Client: The target is the lipoyl-binding domain-containing protein from Afipia felis.

Target sequence: MTDLIVQPDLWITRMLPEGIIEKWLVADGATVASDDPVVDLRIENQLRRLKSPSPGRLTIYARPNSIVEPGTVIGRVDAP

Starting antibody Fv, numbered sequentially along each of VH and VL: VH: QVQLQQSDAELVKPGASVKISCKASGYNSLLQYLHWAKQKPEQGLEWIGYILPIVGETKYNEKFKGKATLTADKSSSTAYMQLNSLTSEDSAVYFCKRAPFGHWGQGTTLTVSS VL: DIQMTQSPASLSVSVGETVTITCRASENIDNWLAWYQQKQGKSPQLLVYAADKLADGVPSRFSGSGSGTQYSLKINSLQSEDFGSYYCQHESPTTFTFGGGTRLEIK

This is the structural model for those sequences.
């Protein structure tokens, strides 16, 4: 299994202001392939699209409009 | 802004157990890995283990398996570390810390004295 | 497990000097490295994250550098308030590996 973690390099400024989940591109429990786009984040007023880190079944932890910061575990992908 | 508040200092006898708390405030406290570390006077920081509260997943430094038990209460946003079979070697300051770049708890001083 | 080797273990210097502390990882850590300052009796305070990014509010006399397995913290024009202990950390959500620390004493 592999965590879907919000990485710090998504921020340009060192202030690391809070971001949010803009929307999920796949349903909770969906089967995904590695590098499938899965979620859009809004960070520093820029859209950041994250991809699945591995193939498997996605479990979503963070709902739309949830606050994100570096290290937030927003989901997990379990191998088939 | 998330803040971590640890329980008060403890003075205990050898052989006892202690449970140190770390209460998080703020959003998404369940979605961050929470680490615990030990620091003896004039020594470095030693990793004990982590917990991910949303699922209760833990991992321990091999040195602390059997010594430390990490748990979390999701409804109160409070994590706990229980230390068993205390000896003078367990006397230290214990910290909780969110990772990465997160805030540290203020530390809990444990004194094991006969 | 990744090992972090920090040097020197202690250093005695005068105000105004430039100090460099080094940290070597046992394998490539892709800039997942932080530097912390710890005053006696206090929790560690973040100075540098992601190897070379200065944390908000930290004076510009502090800087981090390095990549791969070798990293450094530099303090230019050391001030009296800079004494204390310094730690490098390989820091990711699941990783918590500190160097052995550097005690910085001001003459």
């Amino acid at each position: 299994m592999t965590d879907l973690i919000v990485q710090p390099d998504l921020w340009i400024t060192r202030m690391l202001p809070e971001g949010i989940i803009e929307k999920w591109l796949v349903a909770d429990g969906a089967t995904v392939a590695s590098d499938d786009p899965v979620v859009d984040l809004r960070i520093e007023n820029q859209l950041r699209r994250l991809k699945s880190p591995s193939p498997g079944r996605l479990t979503i932890y963070a709902r739309p409009n949830s606050i994100v910061e570096p290290g937030t575990v927003i989901g997990r992908v379990d191998a088939p | 802004q998330v803040q971590l508040q640890q329980s008060d200092a403890e003075l205990v006898k050898p052989g006892a157990s202690v449970k140190i708390s770390c209460k998080a405030s703020g959003y998404n406290s369940l979605l961050q890995y929470l680490h615990w570390a030990k620091q003896k006077p004039e020594q470095g920081l030693e990793w004990i283990g982590y917990i991910l509260p949303i699922v209760g997943e833990t991992k321990y430094n091999e040195k602390f398996k059997g010594k430390a038990t990490l748990t979390a209460d999701k409804s109160s946003s409070t994590a706990y570390m229980q230390l068993n079979s205390l000896t003078s070697e367990d006397s230290a300051v214990y910290f909780c810390k969110r990772a990465p770049f997160g805030h540290w708890g203020q530390g809990t001083t444990l004194t094991v004295s006969s | 497990d990744i090992q972090m080797t920090q040097s020197p273990a202690s250093l005695s210097v005068s105000v105004g000097e430039t100090v460099t502390i080094t940290c070597r990882a046992s394998e490539n850590i892709d800039n997942w490295l932080a530097w912390y300052q710890q005053k006696q009796g206090k929790s560690p305070q973040l100075l540098v994250y992601a190897a070379d990014k200065l944390a908000d509010g930290v004076p510009s006399r502090f800087s981090g550098s390095g990549s791969g397995t070798q990293y450094s913290l530099k303090i230019n024009s050391l001030q009296s308030e800079d004494f204390g202990s310094y730690y490098c950390q390989h820091e990711s959500p699941t990783t918590f590996t500190f160097g052995g620390g550097t005690r910085l004493e001001i003459k």

Consultant: None of these binders was made or tested, so all structures and binding effects are predictions.

Client: Evaluate VH Tyr33Phe/VL Phe96Leu: better binder, worse, or equivalent?

Consultant: VH Tyr33 hydrogen-bonds to target Asp3 and Arg76 and rests against Asp3 and Val73, while VL Phe96 has no stable contact. The mutant is predicted to be worse. The new VH ring touches target Ile5 and Val73 but lacks the hydroxyl for those bonds, a likely cost.

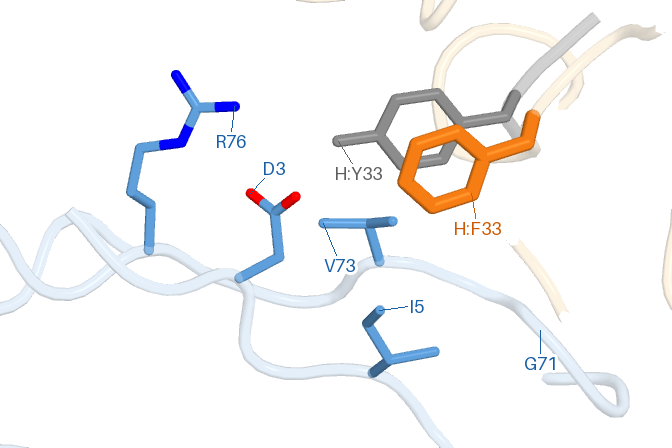
VH Tyr33Phe, old side chain gray and new orange, with target Asp3, Ile5, Val73 and Arg76 in blue. In every panel, a dashed line is a polar contact in that particular model; the text goes by what most predictions agree on, which may be fewer bonds.

Client: VH Gln32 hydrogen-bonds to target Glu69 and Thr72 and touches Gly71; VH Gly102 has no regular partner. Should I prioritize VH Gln32His/Gly102Pro?

Consultant: Yes, predicted binding rises, making this the best design so far. The histidine keeps target Gly71 and Thr72, while the proline, VL Leu46 and VL Tyr49 gather around target Met15. Covering that hydrophobic side chain may outweigh lost contacts with target Ile67 and Leu16.

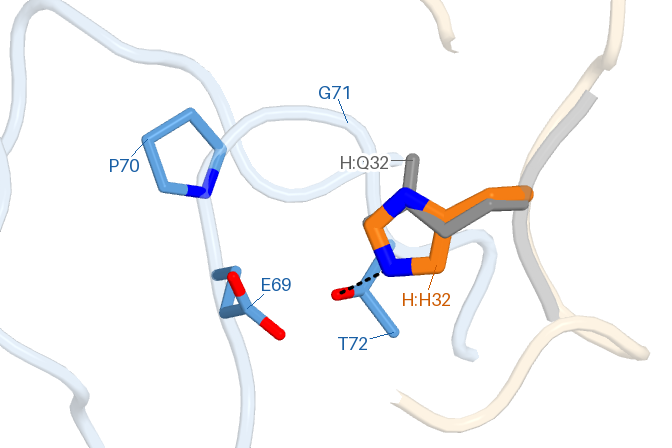
VH Gln32His beside target Glu69, Gly71 and Thr72.

Client: VH Ala99 grazes target Gly71, and VL Pro93 lies against target Ile5. Does VH Ala99Gln/VL Pro93Leu outperform the best design so far?

Consultant: No, it is predicted to do far worse. The leucine reaches target Ile5 and Gly71, but the glutamine finds no partner. The cluster around target Met15 comes apart, which may explain the drop.

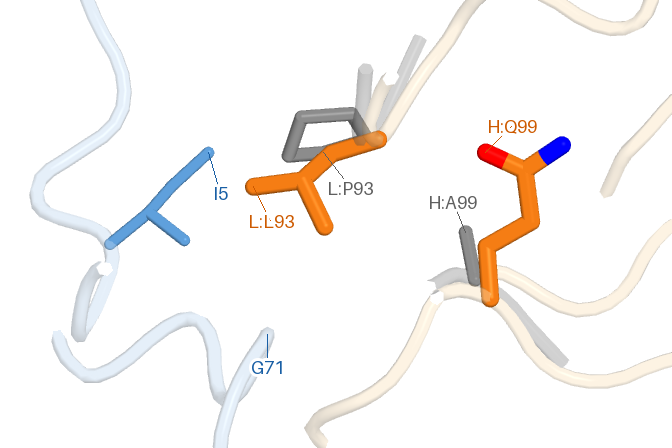
VH Ala99Gln/VL Pro93Leu with target Ile5 and Gly71.

Client: Does binding get better or worse with VH Tyr33Phe/Ala99Gln?

Consultant: The tyrosine bonds to target Asp3 and Arg76, and the alanine skims Gly71. Replacing both is expected to be much worse. The glutamine only brushes target Pro70. Both hydrogen bonds go, as do the salt bridge from VH Glu57 to target Arg76 and one contact with target Met15, and these losses probably add up.

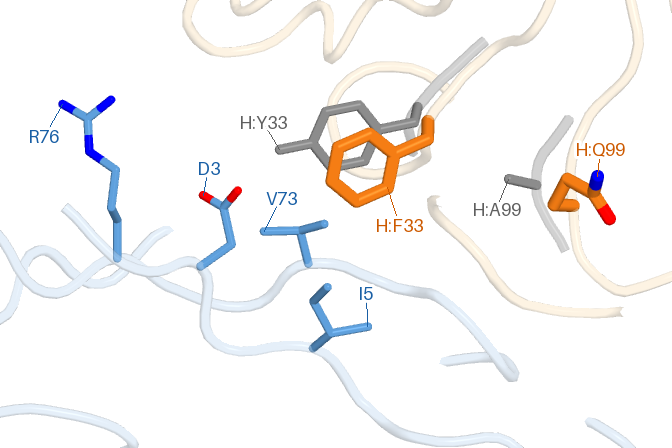
VH Tyr33Phe/Ala99Gln with target Asp3, Ile5, Val73 and Arg76.

Client: VH Glu57 forms that salt bridge, and VH Pro102 touches target Met15. How does VH Glu57Gln/Pro102Phe rate?

Consultant: As a worse binder, by prediction. The glutamine touches target Met1 and hydrogen-bonds to Arg76, without the charge pairing. The phenylalanine keeps target Met15, but VL Leu46 loses it. Either mutation could be responsible.

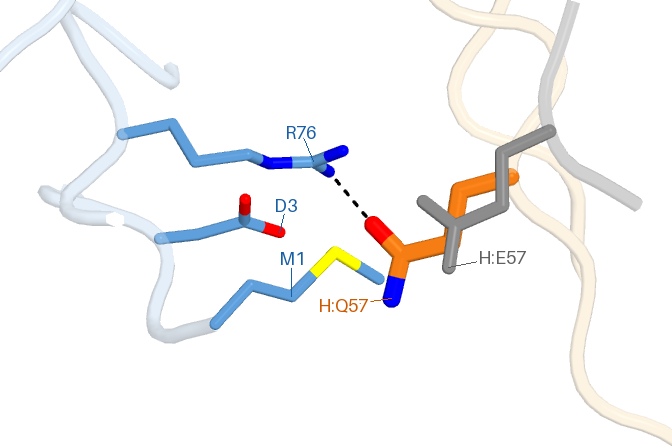
VH Glu57Gln near target Met1, Asp3 and Arg76.

Client: VH Leu52 sits against target Val73, and VL Pro93 against target Ile5. Is VH Leu52Gln/VL Pro93Leu worth prioritizing?

Consultant: No, predicted binding falls sharply. The complex cannot be modelled reliably, so there are no new contacts to interpret. A polar amide may suit target Val73 poorly, though VL Pro93Leu also appears in an earlier large loss.

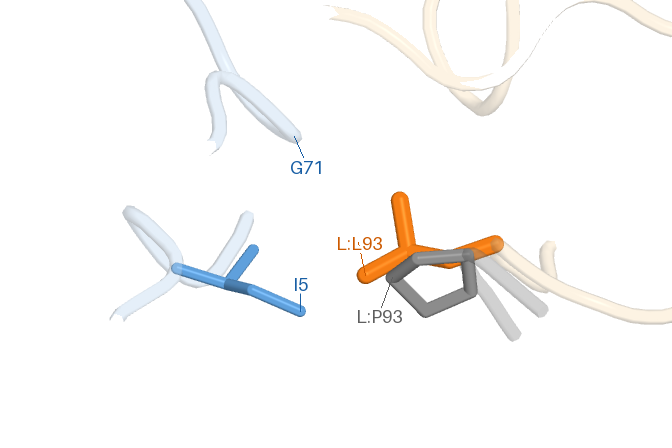
VL Pro93Leu with target Ile5 and Gly71.

Client: VH Val55 contacts target Tyr61, and VL Trp32 covers target Gln7 and Pro8. Is it fair to say VH Val55Ser/VL Trp32Lys beats the best design so far?

Consultant: Yes, it is predicted to bind better, and both mutations carry forward. The serine only skims target Tyr61 and Arg76, and the lysine has no lasting contact. VH Tyr33 gains target Ile5, VL Pro93 gains target Pro8, and VH Glu57 trades its salt bridge for contact with target Met1. These mixed changes do not clearly explain the gain.

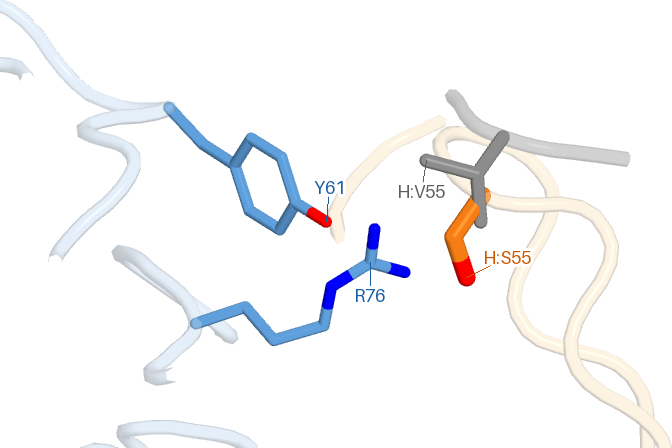
VH Val55Ser beside target Tyr61 and Arg76.

Client: VH Tyr33 now bonds to target Asp3 and lies against Ile5 and Val73. VH Glu57 touches target Met1, near the like-charged Asp3. Which way does binding move with VH Tyr33Asn/Glu57Val?

Consultant: Far down, the prediction says. The valine keeps target Met1 and removes the repulsion, but the asparagine scarcely reaches Val73. Losing the tyrosine's ring and hydrogen bond probably dominates.

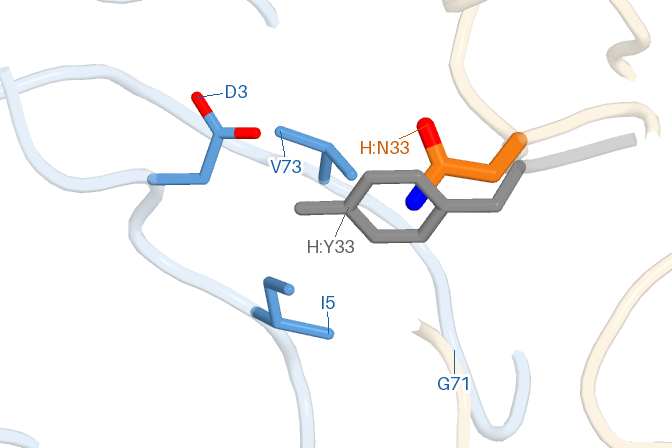
VH Tyr33Asn with target Asp3, Ile5 and Val73.

Client: Evaluate VH Tyr33Asn/Ala99Phe, which replaces that same tyrosine and an alanine now without a stable contact.

Consultant: A much worse binder is predicted. The phenylalanine reaches target Pro8 and Gly71, but VL Pro93 loses both. That exchange seems to offer little compensation for an asparagine too short to replace the tyrosine.

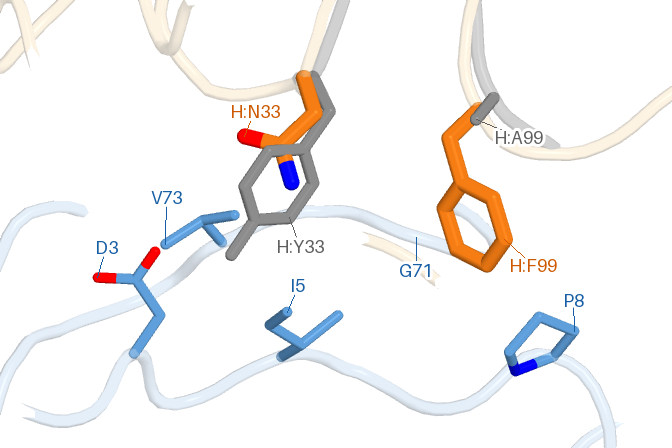
VH Tyr33Asn/Ala99Phe with target Asp3, Pro8, Gly71 and Val73.

Client: Should I put VH Tyr33Lys/Ser55Asp high on my list?

Consultant: The tyrosine spans target Asp3, Ile5 and Val73, while the serine brushes Tyr61 and Arg76. Predicted binding falls, so no. The lysine forms a salt bridge with target Asp3, and the aspartate forms one with Arg76 and hydrogen-bonds to Tyr61. However, target Ile5 loses the ring, and VL Pro93 loses its contacts. Charges pay a price for shedding water, so the new pairs may not repay the lost packing.

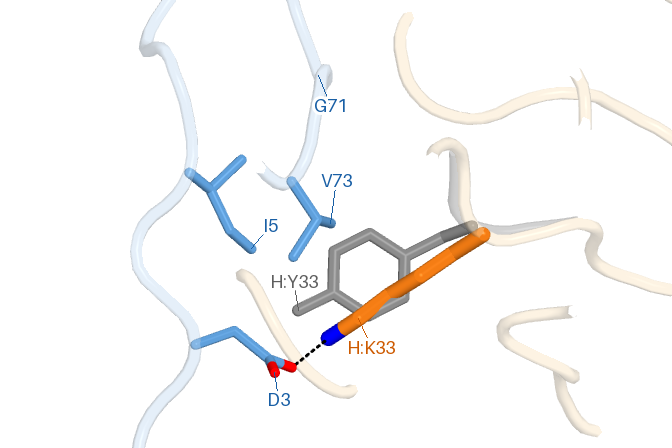
VH Tyr33Lys near target Asp3, Ile5 and Val73.

Client: VH His32 hydrogen-bonds to target Thr72, and VH Ile54 leans on target Tyr61. Does VH His32Gln/Ile54Val outperform the best design so far?

Consultant: No, it is computed to fall far short. The glutamine still bonds to target Thr72, the valine still touches Tyr61, and the contacts with target Ile67 return, so the contacts leave the drop unexplained. The result fits a preference for histidine, though no mutant isolates it.

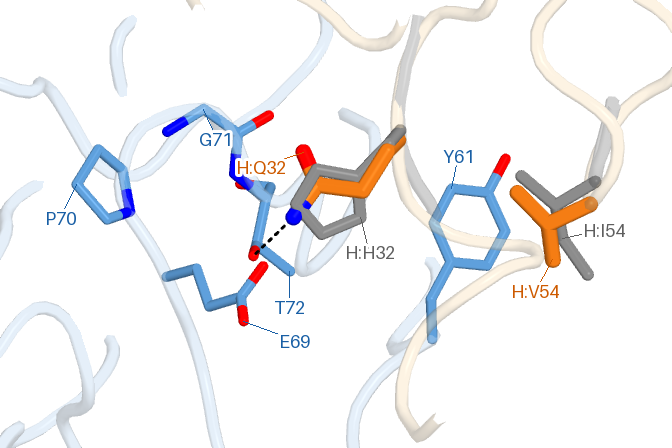
VH His32Gln/Ile54Val with target Tyr61, Glu69 and Thr72.

Client: VH Leu30 has no consistent contact, and VH Ser55 just reaches target Tyr61 and Arg76. Is binding better or worse with VH Leu30Thr/Ser55Pro?

Consultant: Worse, as modelled. The threonine finds no partner, and the proline settles against target Arg76. VL Pro93 loses target Pro8 and Gly71, perhaps because a stiffer VH loop shifts how the antibody sits.

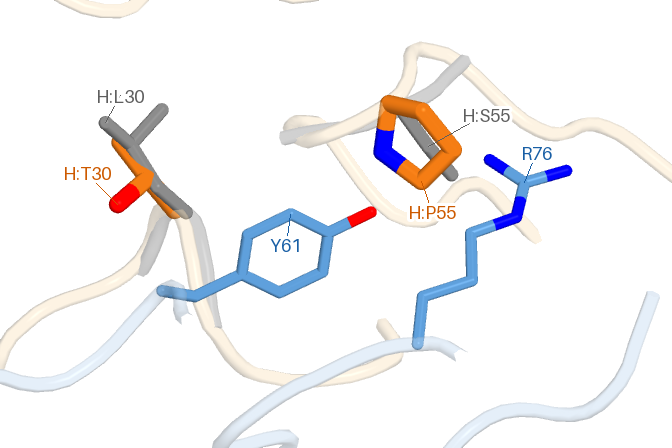
VH Leu30Thr/Ser55Pro with target Tyr61 and Arg76.

Client: VH Tyr27 grazes target Glu69, and VH Leu52 covers target Val73. Is VH Tyr27His/Leu52Ile better, worse, or equivalent?

Consultant: It is predicted to be worse. The histidine meets target Ile67, and VH Asn28 gains hydrogen bonds nearby. The isoleucine, however, leaves target Val73 and hardly reaches Asp3, suggesting that shape matters here as well as hydrophobicity.

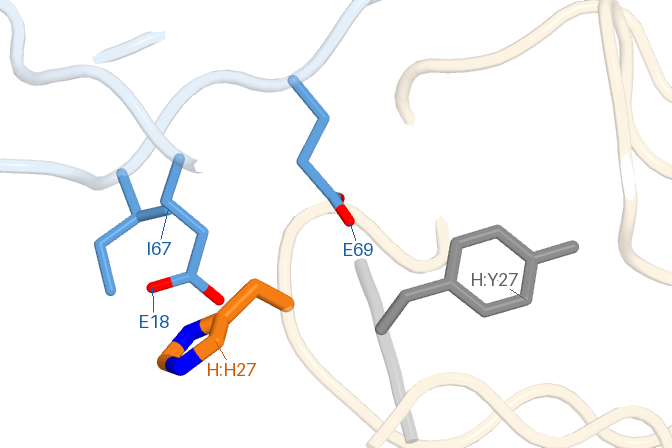
VH Tyr27His near target Glu18, Ile67 and Glu69.

Client: VH Pro100 rests on target Pro70, and the framework residue VL Tyr49 on target Met15. Does VH Pro100Arg/VL Tyr49Thr deserve priority?

Consultant: No, expected binding drops steeply. The arginine touches target Pro8 and Pro70, but the threonine loses Met15. Uncovering the methionine and loosening CDR-H3 are both plausible costs.

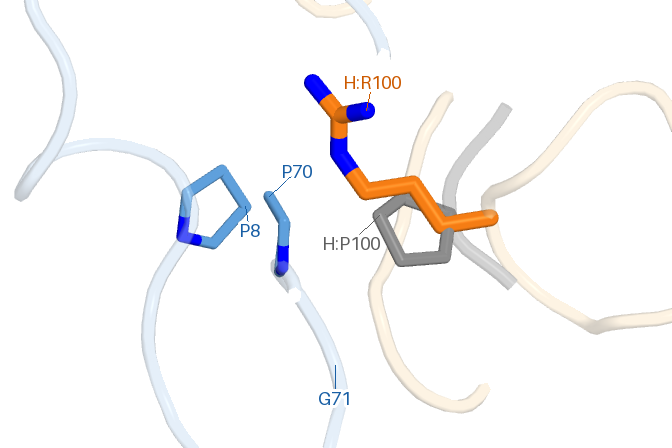
VH Pro100Arg with target Pro8, Pro70 and Gly71.

Client: VH Leu31 fits against target Tyr61 and Thr72 and shares a backbone hydrogen bond with Val73; VH Glu57 touches target Met1. Does VH Leu31Tyr/Glu57Met beat the best design so far?

Consultant: No, it is predicted to trail by a wide margin. The methionine keeps target Met1, and the tyrosine keeps Tyr61 and the backbone bond but loses Thr72. VH Pro100 and VL Pro93 also lose contacts, so the larger ring may disturb the fit.

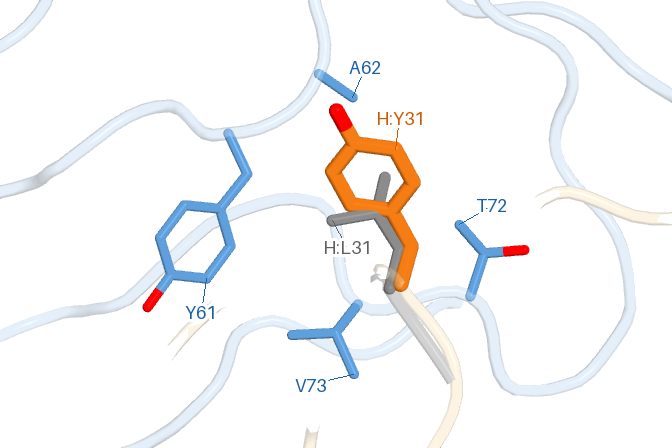
VH Leu31Tyr beside target Tyr61, Thr72 and Val73.

Client: Neither VH Ala99 nor VL Phe96 keeps contact with the target. Can you tell me whether binding strengthens or weakens with VH Ala99Val/VL Phe96Trp?

Consultant: It weakens, by prediction. Neither replacement engages the target, and VL Glu91 gains a salt bridge with target Arg14. The contacts do not account for the loss, though added bulk might crowd the antibody's own loops.

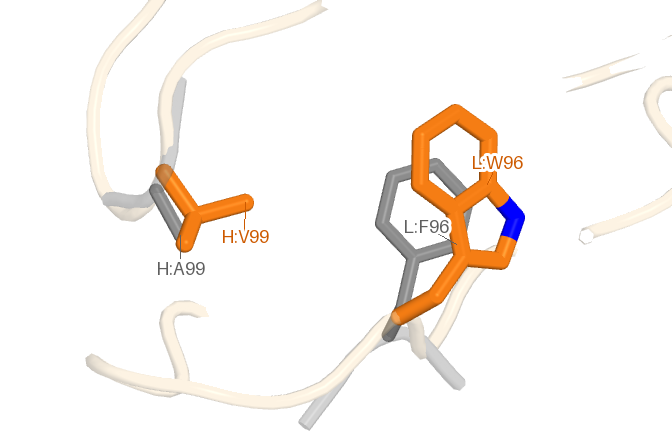
VH Ala99Val/VL Phe96Trp, with no target residue close enough to show.

Client: Evaluate VH Leu31Ser/Pro100Glu.

Consultant: The leucine lies against target Tyr61 and Thr72, and the proline against Pro70. The mutant is predicted to be far worse. The serine retains only the backbone bond to target Val73, and the glutamate touches Pro8 instead of Pro70. Lost nonpolar packing is the likely cause.

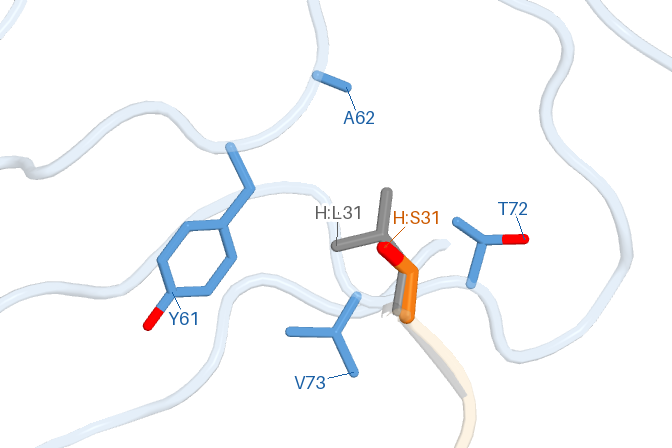
VH Leu31Ser with target Tyr61, Thr72 and Val73.

Client: VH Tyr33 engages target Asp3, Ile5 and Val73, sharing the valine with VH Leu52. Should I prioritize VH Tyr33Arg/Leu52His?

Consultant: No, computed binding falls greatly, and the modelled arrangement is too uncertain to assign contacts. Two more polar side chains probably suit this largely hydrophobic patch poorly.

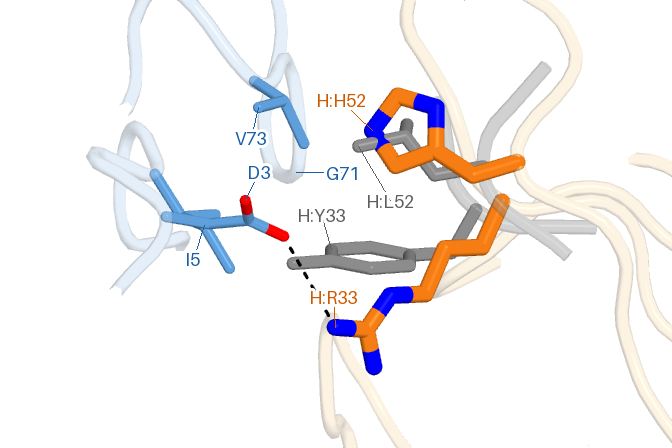
VH Tyr33Arg/Leu52His with target Asp3, Ile5 and Val73.

Client: Which design is best overall?

Consultant: The one carrying VH Gln32His/Val55Ser/Gly102Pro and VL Trp32Lys. It is predicted to bind far better than the starting antibody, and its interface is modelled with confidence.

Final sequence: VH: QVQLQQSDAELVKPGASVKISCKASGYNSLLHYLHWAKQKPEQGLEWIGYILPISGETKYNEKFKGKATLTADKSSSTAYMQLNSLTSEDSAVYFCKRAPFPHWGQGTTLTVSS VL: DIQMTQSPASLSVSVGETVTITCRASENIDNKLAWYQQKQGKSPQLLVYAADKLADGVPSRFSGSGSGTQYSLKINSLQSEDFGSYYCQHESPTTFTFGGGTRLEIK

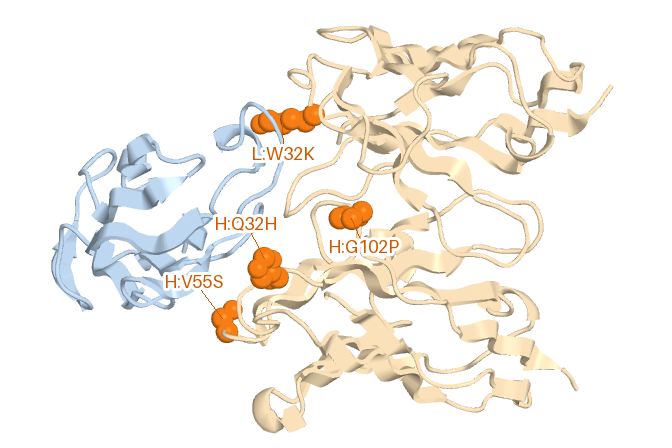
The final complex, target pale blue and binder pale orange, with side chains that differ from the start as orange spheres.

Client: What does this target want from a binder?

Consultant: The predictions favor close nonpolar packing supported by a few polar bonds. In CDR-H1, that means VH Leu31 against target Tyr61 and Thr72 with its backbone bonded to Val73, VH His32 bonded to target Thr72, and VH Tyr33 offering a hydroxyl to target Asp3 and a ring to Ile5 and Val73. In CDR-H2, the aliphatic VH Leu52 and VH Ile54 cover the target's loop residues Val73 and Tyr61.

Elsewhere, the predictions favor the positive VH Arg98 paired with target Glu69, VH Pro100 on target Pro70, and the aromatic VH Phe101 and VL Tyr49 around target Met15. The compact VL Pro93 meets target Ile5, Pro8 and Gly71.

They argue against replacing VH Tyr33, enlarging VH Ala99, reshaping VH Leu31 or VH Leu52, and giving up packing for extra salt bridges. Every mutant pairs two mutations, so these single-position preferences remain inferences.